Scientist: The target is a gamma-glutamylcyclotransferase family protein from Planctomycetota, with this sequence: MDVEEELITIFVYGTLKRGDCRHHVVSRFHFLGEAVTQPVYRLFHLGSYPGLVEVAEDGSEVQGELYAIDPERIREVDEIEGVEAGLYQRVPVQLQSPWRISGAETYLYLGDVSHAKDLGTHWEVAES

The starting design is a 63-residue minibinder: MMTEDEYMLEWIKLYLRAIKIAKPEELEWLKRLHERFLKAIRALDFDELDEVIKEIEKFIEEN

This is the structural model for those sequences.
């Protein structure tokens, strides 16, 4: 009867957000609310999608959304985010209150951002 | 006395359990209860947090 403990909480900040082009991937899972990261990240424009990276200083408070996802479905999200190809890595994310110990994970971009535009706090949703 | 973080951990477990057992007509009520919880946790309104948790616990026990 502990099926609820199997759900994984994922912070999404890019194309998976409500109203964006890939939202259908998470739309069948449970939306938990809007969240903001601790200022230990930067968000970069990588073309048709964004990338989140960890930084030691001068980070941004990045805006996003939290979803609860069945563990058996997380492979689908990982595949879309290119985890096997080494494009992104799913890792714990540091969020601000009230989500500090939510156990949430996010997708960190593993590529080079030295020439990418810094987006600050959020990725613009195409249909907002 | 529970901390803000302990309230959030407890709430996530209860809310996801309630959603799985709810009838379709009960989902809107649960969504509103979730919104009450989020408003209360942001305000650190511990009396309201206790009340919302009691309401969802009662819902779960009665299903």

Where do they meet?

Colleague: The structures and binding effects we discuss are all computed estimates, not measurements. The binder has three helices, and the first makes most of the contacts. Along one target loop, binder E4 hydrogen-bonds to S97, while binder M8, L9 and I12 cover P98, W99, I101 and S102. Further along, binder L16 lies against target L7, H30 and A68, and binder R17 against the target's own E4. From the second helix, H34 hydrogen-bonds to the backbone of L32 in a target strand, while L38 and I41 rest on target W99 and P98.

Scientist: Round one makes the binder changes I12→L and R17→I. Where does that stand relative to the start?

Colleague: Far ahead in predicted binding, so it becomes the current lead. L12 touches target W99 and S102 as isoleucine did, while position 17 trades contact with target E4 for M1. Leucine may fit better beside the tryptophan, and it generally favors helices, but either change could be responsible.

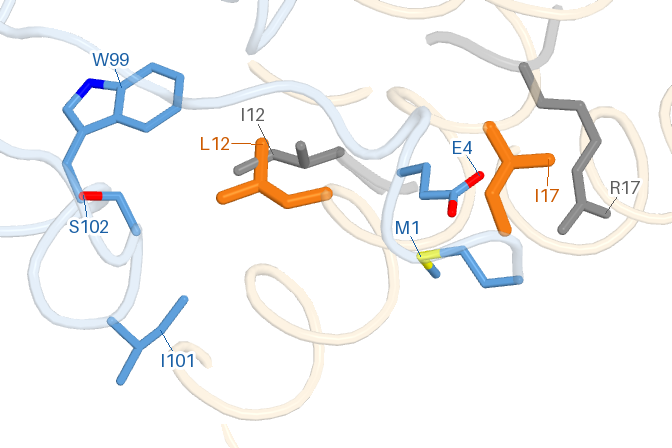
I12→L and R17→I with target M1, E4, W99 and S102, showing old side chains in gray, new ones in orange and target residues in blue. Only one of the repeated predictions is pictured each time, with dashes for its possible hydrogen bonds; a bond that most other predictions lack is treated as absent in the text.

Scientist: Is L9→E with I19→K worse at binding than the current lead?

Colleague: Yes, it is predicted to be far worse. Binder E9 only grazes target I101, where leucine sat snugly. Binder I19, further along the first helix, touched target L7 and H30, and lysine keeps only H30. Putting charges against nonpolar side chains probably costs more than the new contacts elsewhere repay, though the blame can't be divided here.

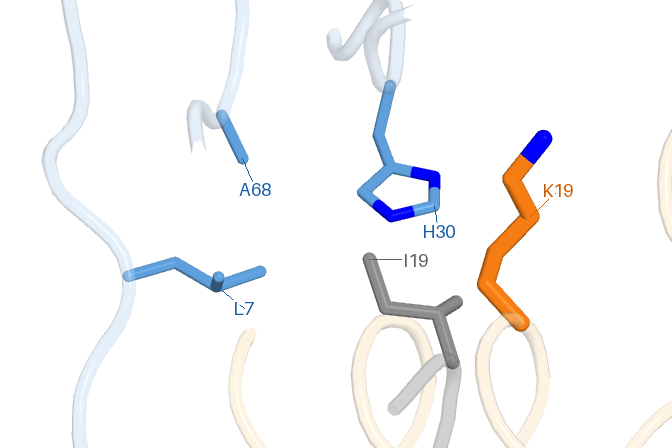
I19→K beside target L7, H30 and A68.

Scientist: Rate I19→S with L38→S: helps, hurts, or neutral?

Colleague: It hurts badly in the prediction, and the lead stays. The binder has no reliable placement, so there are no new contacts to read. Small, polar serines presumably can't replace the cover that I19 gave target L7 and H30, or that L38 gave target W99.

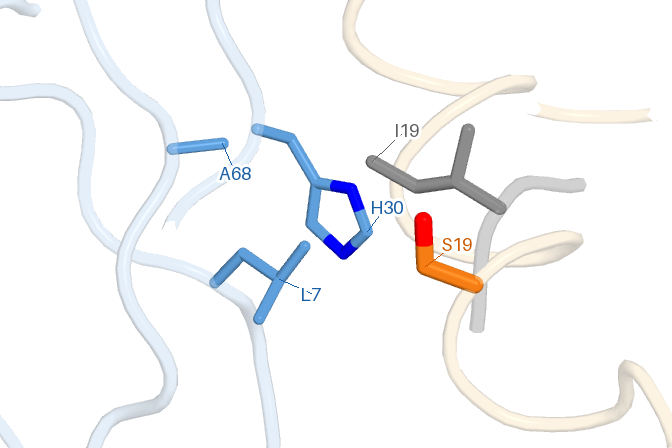
I19→S near target L7, H30 and A68.

Scientist: Where do H34→I and R42→Y, both in the second helix, leave the design?

Colleague: Far behind the current lead, as modelled. Isoleucine touches target L32, but its side chain can't make histidine's hydrogen bond to that backbone. Tyrosine settles on target P98, which arginine only brushed, and binder E4 loses its bond to target S97. The missing hydrogen bonds are a plausible cause.

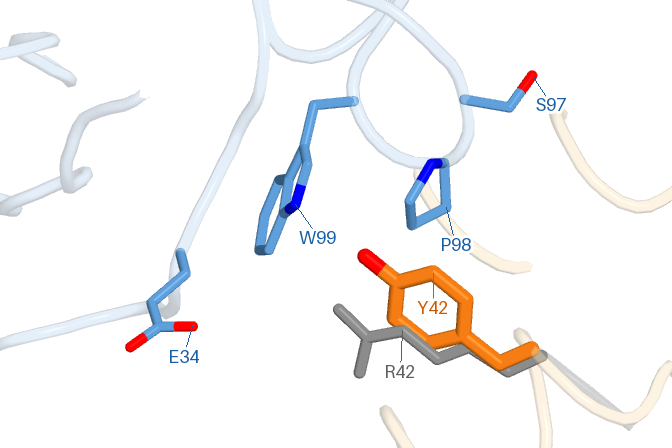
R42→Y with target E34, S97, P98 and W99.

Scientist: Is L16→K with E57→R worse than the current lead?

Colleague: No, it is predicted to be better, and both changes carry forward. In the previous lead, L16 simply touched target L7. Lysine keeps that contact, forms a salt bridge with target E6, and hydrogen-bonds to target T9 and the L7 backbone. Its long carbon chain and charged tip seem suited to this mixed patch. R57, in the third helix, makes no lasting contact, like the glutamate before it, so K16 is the likelier contributor, though it isn't isolated.

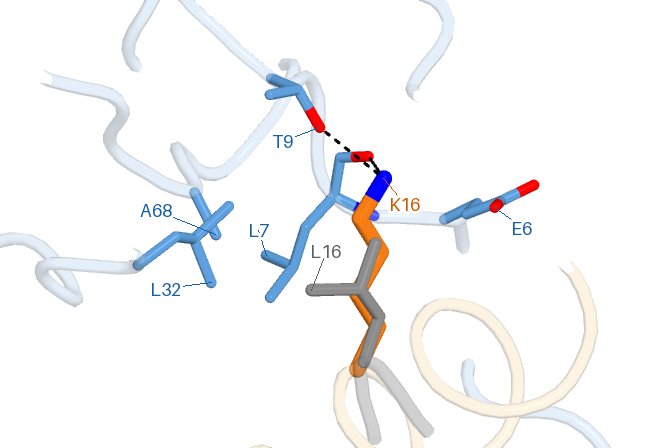
L16→K among target E6, L7 and T9.

Scientist: How would you rate binder E4→D with K16→I?

Colleague: It hurts predicted binding greatly. The shorter D4 keeps the salt bridge that glutamate makes with target R100 in the lead, but loses the bond to target S97. I16 still touches target L7 but gives up all of lysine's polar contacts, and binder I19 slips off L7. Losses at either end of the helix could explain the drop.

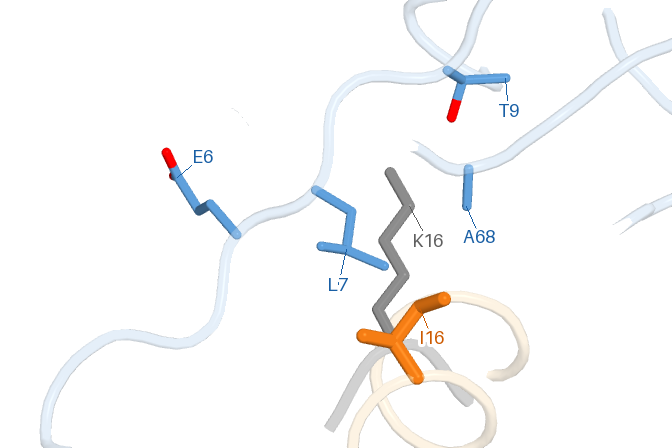
K16→I beside target E6, L7 and T9.

Scientist: Where does binder E4→K with L38→K stand?

Colleague: Far behind the current lead, with no dependable bound arrangement predicted. Going by the old contacts, K4 would put a positive charge beside target R100, formerly a salt-bridge partner, and K38 would replace a nonpolar contact with target W99. Either could be disruptive.

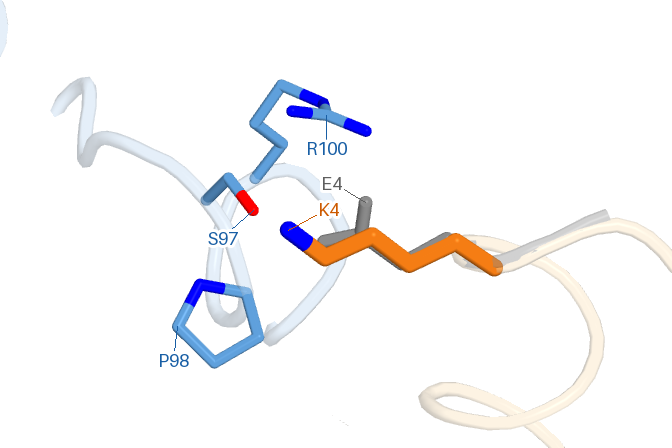
Binder E4→K, laid onto the earlier design's pose, with target S97, P98 and R100.

Scientist: Does M8→A with I19→L bind worse than the current lead?

Colleague: No, it is computed to bind better and takes over as lead. Alanine keeps methionine's contacts with target P98 and W99 but drops I101, while L19 covers target L7 and H30 as before. Binder D5 gains a hydrogen bond to target S97, and binder E4 exchanges its polar contacts for simple packing against target S97 and P98. A smaller residue at 8 may let the helix settle differently, but the two changes aren't separated.

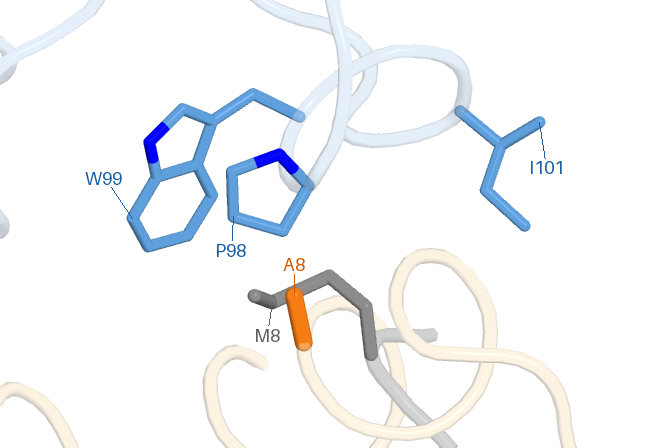
M8→A facing target P98, W99 and I101.

Scientist: Does H34→N with K58→E help, hurt, or neither?

Colleague: It is neutral in the prediction, so neither is kept. Asparagine preserves the hydrogen bond to the target's L32 backbone and also reaches that of F31, suggesting that an amide can stand in for histidine. Binder position 58 has no stable contact with either charge.

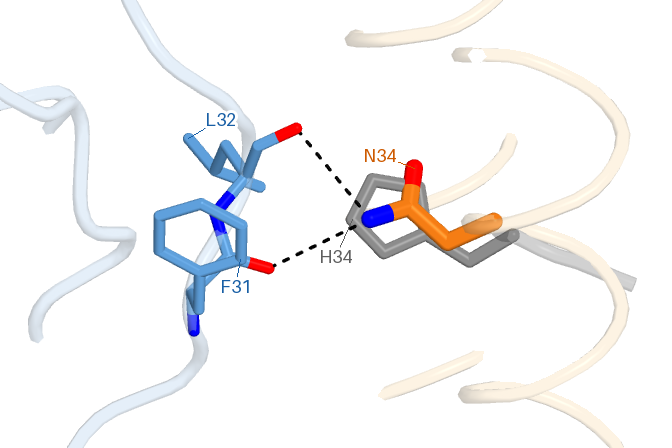
H34→N alongside target F31 and L32.

Scientist: How does binder E4→I with L19→G compare with the current lead?

Colleague: It falls behind in predicted binding. I4 keeps target P98 but loses S97. Glycine has no side chain to cover target L7 and H30, and it tends to loosen helices. Binder K16 also loses its salt bridge with target E6, so several losses may add up.

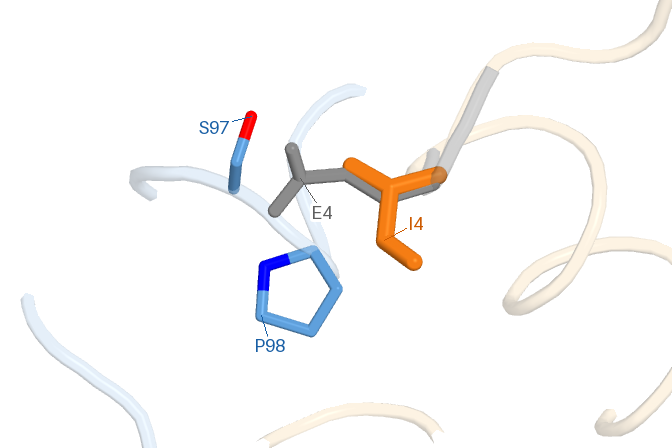
Binder E4→I next to target S97 and P98.

Scientist: Is L9→E with K58→E any worse than the lead?

Colleague: No, they are modelled as comparable, and the lead stays. This time glutamate holds leucine's contact with target I101, presumably through its carbon chain, while E58 has no steady partner. That casts suspicion on I19→K in round two, although the surrounding design has changed since.

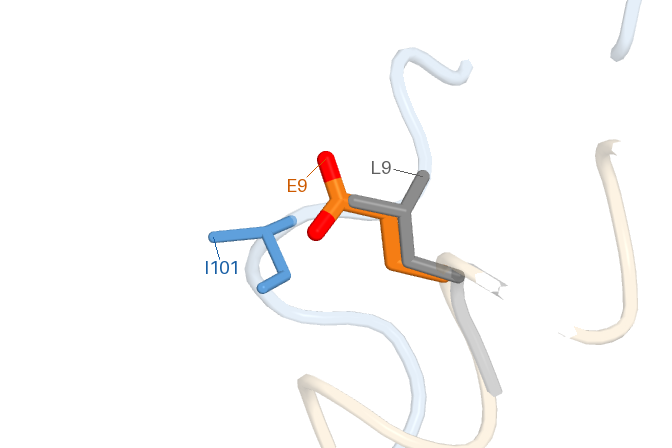
L9→E beside target I101.

Scientist: What is your rating for D5→P with K20→I?

Colleague: It is expected to hurt. In the lead, binder D5 hydrogen-bonds to target S97 and the backbone of W99 and R100. Proline makes none of those bonds and just leans on target R100 and I101. I20 swaps lysine's bond to the target's E5 backbone for contact with L7, and binder K16 loses its salt bridge. Nonpolar contact seems a poor substitute for these polar links.

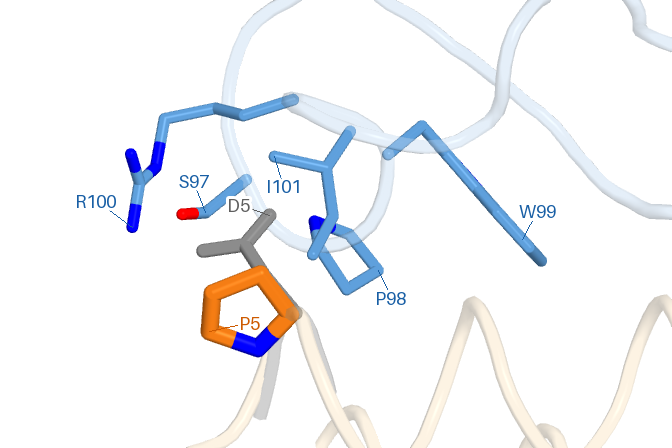
D5→P with the target loop from S97 to I101.

Scientist: Where does L9→E with I17→K land?

Colleague: Level with the current lead in the prediction, so it isn't adopted. E9 still meets target I101, and by now position 17 has no persistent contact as either isoleucine or lysine. The salt bridge from binder K16 to target E6 disappears without evident cost, so that bridge alone may not be decisive.

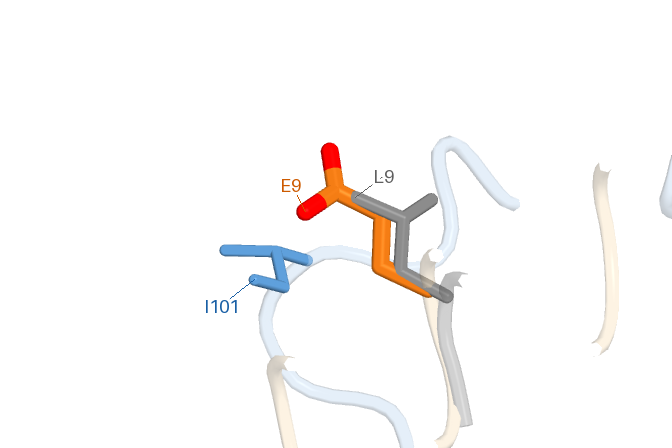
L9→E and target I101.

Scientist: Is L9→E worse than the lead when paired with H34→N?

Colleague: No, predicted binding is similar, and the lead is unchanged. E9 retains target I101, and N34 bonds to the target backbone at F31 as well as L32. Binder K20 and L38 pick up packing contacts too, a reminder that added contacts need not bring an advantage.

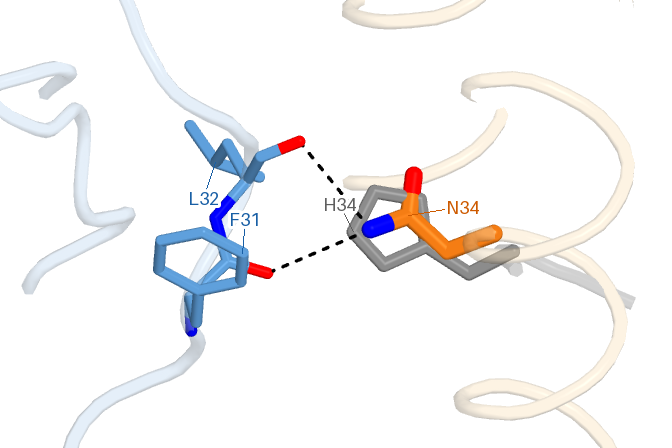
H34→N with target F31 and L32.

Scientist: Rate L9→E with A22→H.

Colleague: Neutral, as computed, and not carried forward. Glutamate again takes leucine's place against target I101. Position 22 sits in a binder loop, where neither alanine nor histidine engages the target steadily, which probably explains the tolerance.

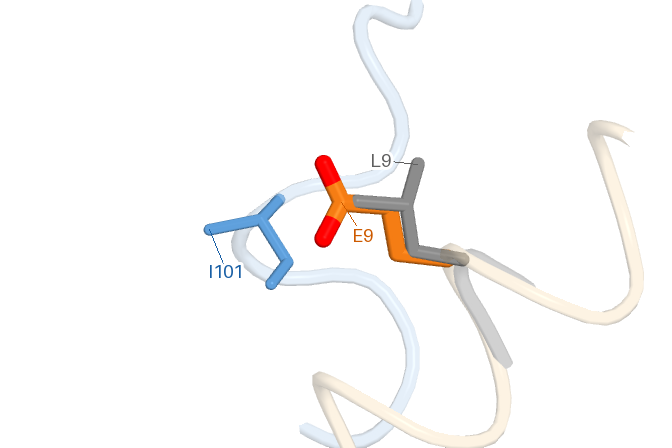
L9→E near target I101.

Scientist: Where does L19→I with H34→N stand?

Colleague: Level in predicted binding, so the current lead remains. Isoleucine covers target L7 and H30 just as leucine does, and N34 again bonds to the target's F31 and L32 backbone. Either branched, nonpolar side chain appears to serve at 19.

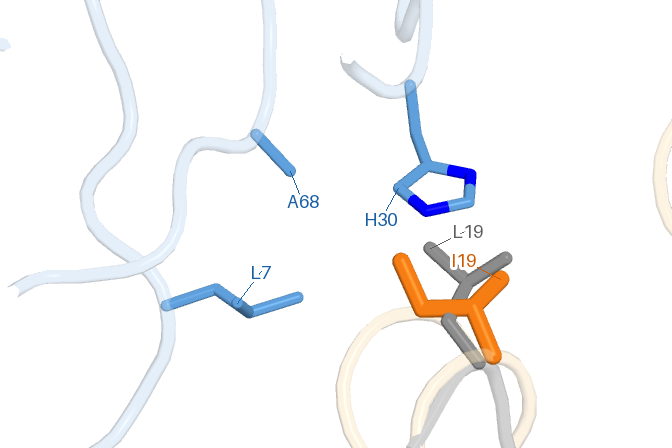
L19→I beside target L7, H30 and A68.

Scientist: Is D5→N with H34→W worse than the current lead?

Colleague: Yes, far worse in the prediction, with no trustworthy placement on the target. Asparagine removes the charge from D5, which bonded to the target loop, and tryptophan may be too bulky where histidine met the target's L32 backbone. Without new contacts to inspect, both explanations are conjecture.

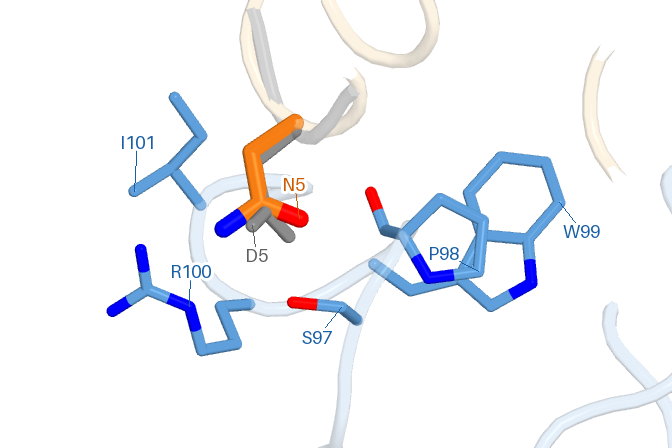
D5→N, laid onto the earlier design's pose, with target S97 through I101.

Scientist: Which design comes out best overall?

Colleague: The one from round eight, carrying I12→L, R17→I, L16→K, E57→R, M8→A and I19→L. It is predicted to bind far better than the start, with a confidently modelled interface. Its sequence is: MMTEDEYALEWLKLYKIALKIAKPEELEWLKRLHERFLKAIRALDFDELDEVIKEIRKFIEEN

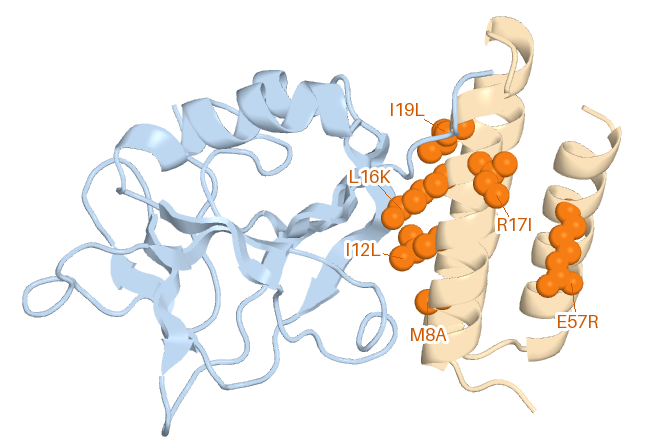
The whole final complex, with the target in pale blue, the binder in pale orange and side chains that differ from the start as orange spheres.

Scientist: So what does this target want from a binder?

Colleague: Since the changes come in pairs, single-position preferences are inferences. The predictions favor nonpolar cover around target P98 and W99, supplied by a small A8 together with L12 and I41, with L38 nearby at target G33. They also favor leucine or isoleucine at binder position 19, against target L7 and H30. Binder Y15 touches target L32 but is untested.

Around that cover, they favor polar side chains that reach the target's backbone: aspartate at 5 for the loop around W99, lysine at 16 for L7 and nearby E6 and T9, and histidine or asparagine at 34 for L32. Binder K20 may help through the target's E5 backbone.

In the best design, binder position 9 tolerates glutamate, and 17, 22 and 58 accept the replacements tried. The predictions argue against charged or very small residues at 19 and 38, isoleucine or tryptophan at 34, and giving up the hydrogen bonds at 5 and 16. Every pair that replaces binder E4 also fares worse, so glutamate is the safer choice there.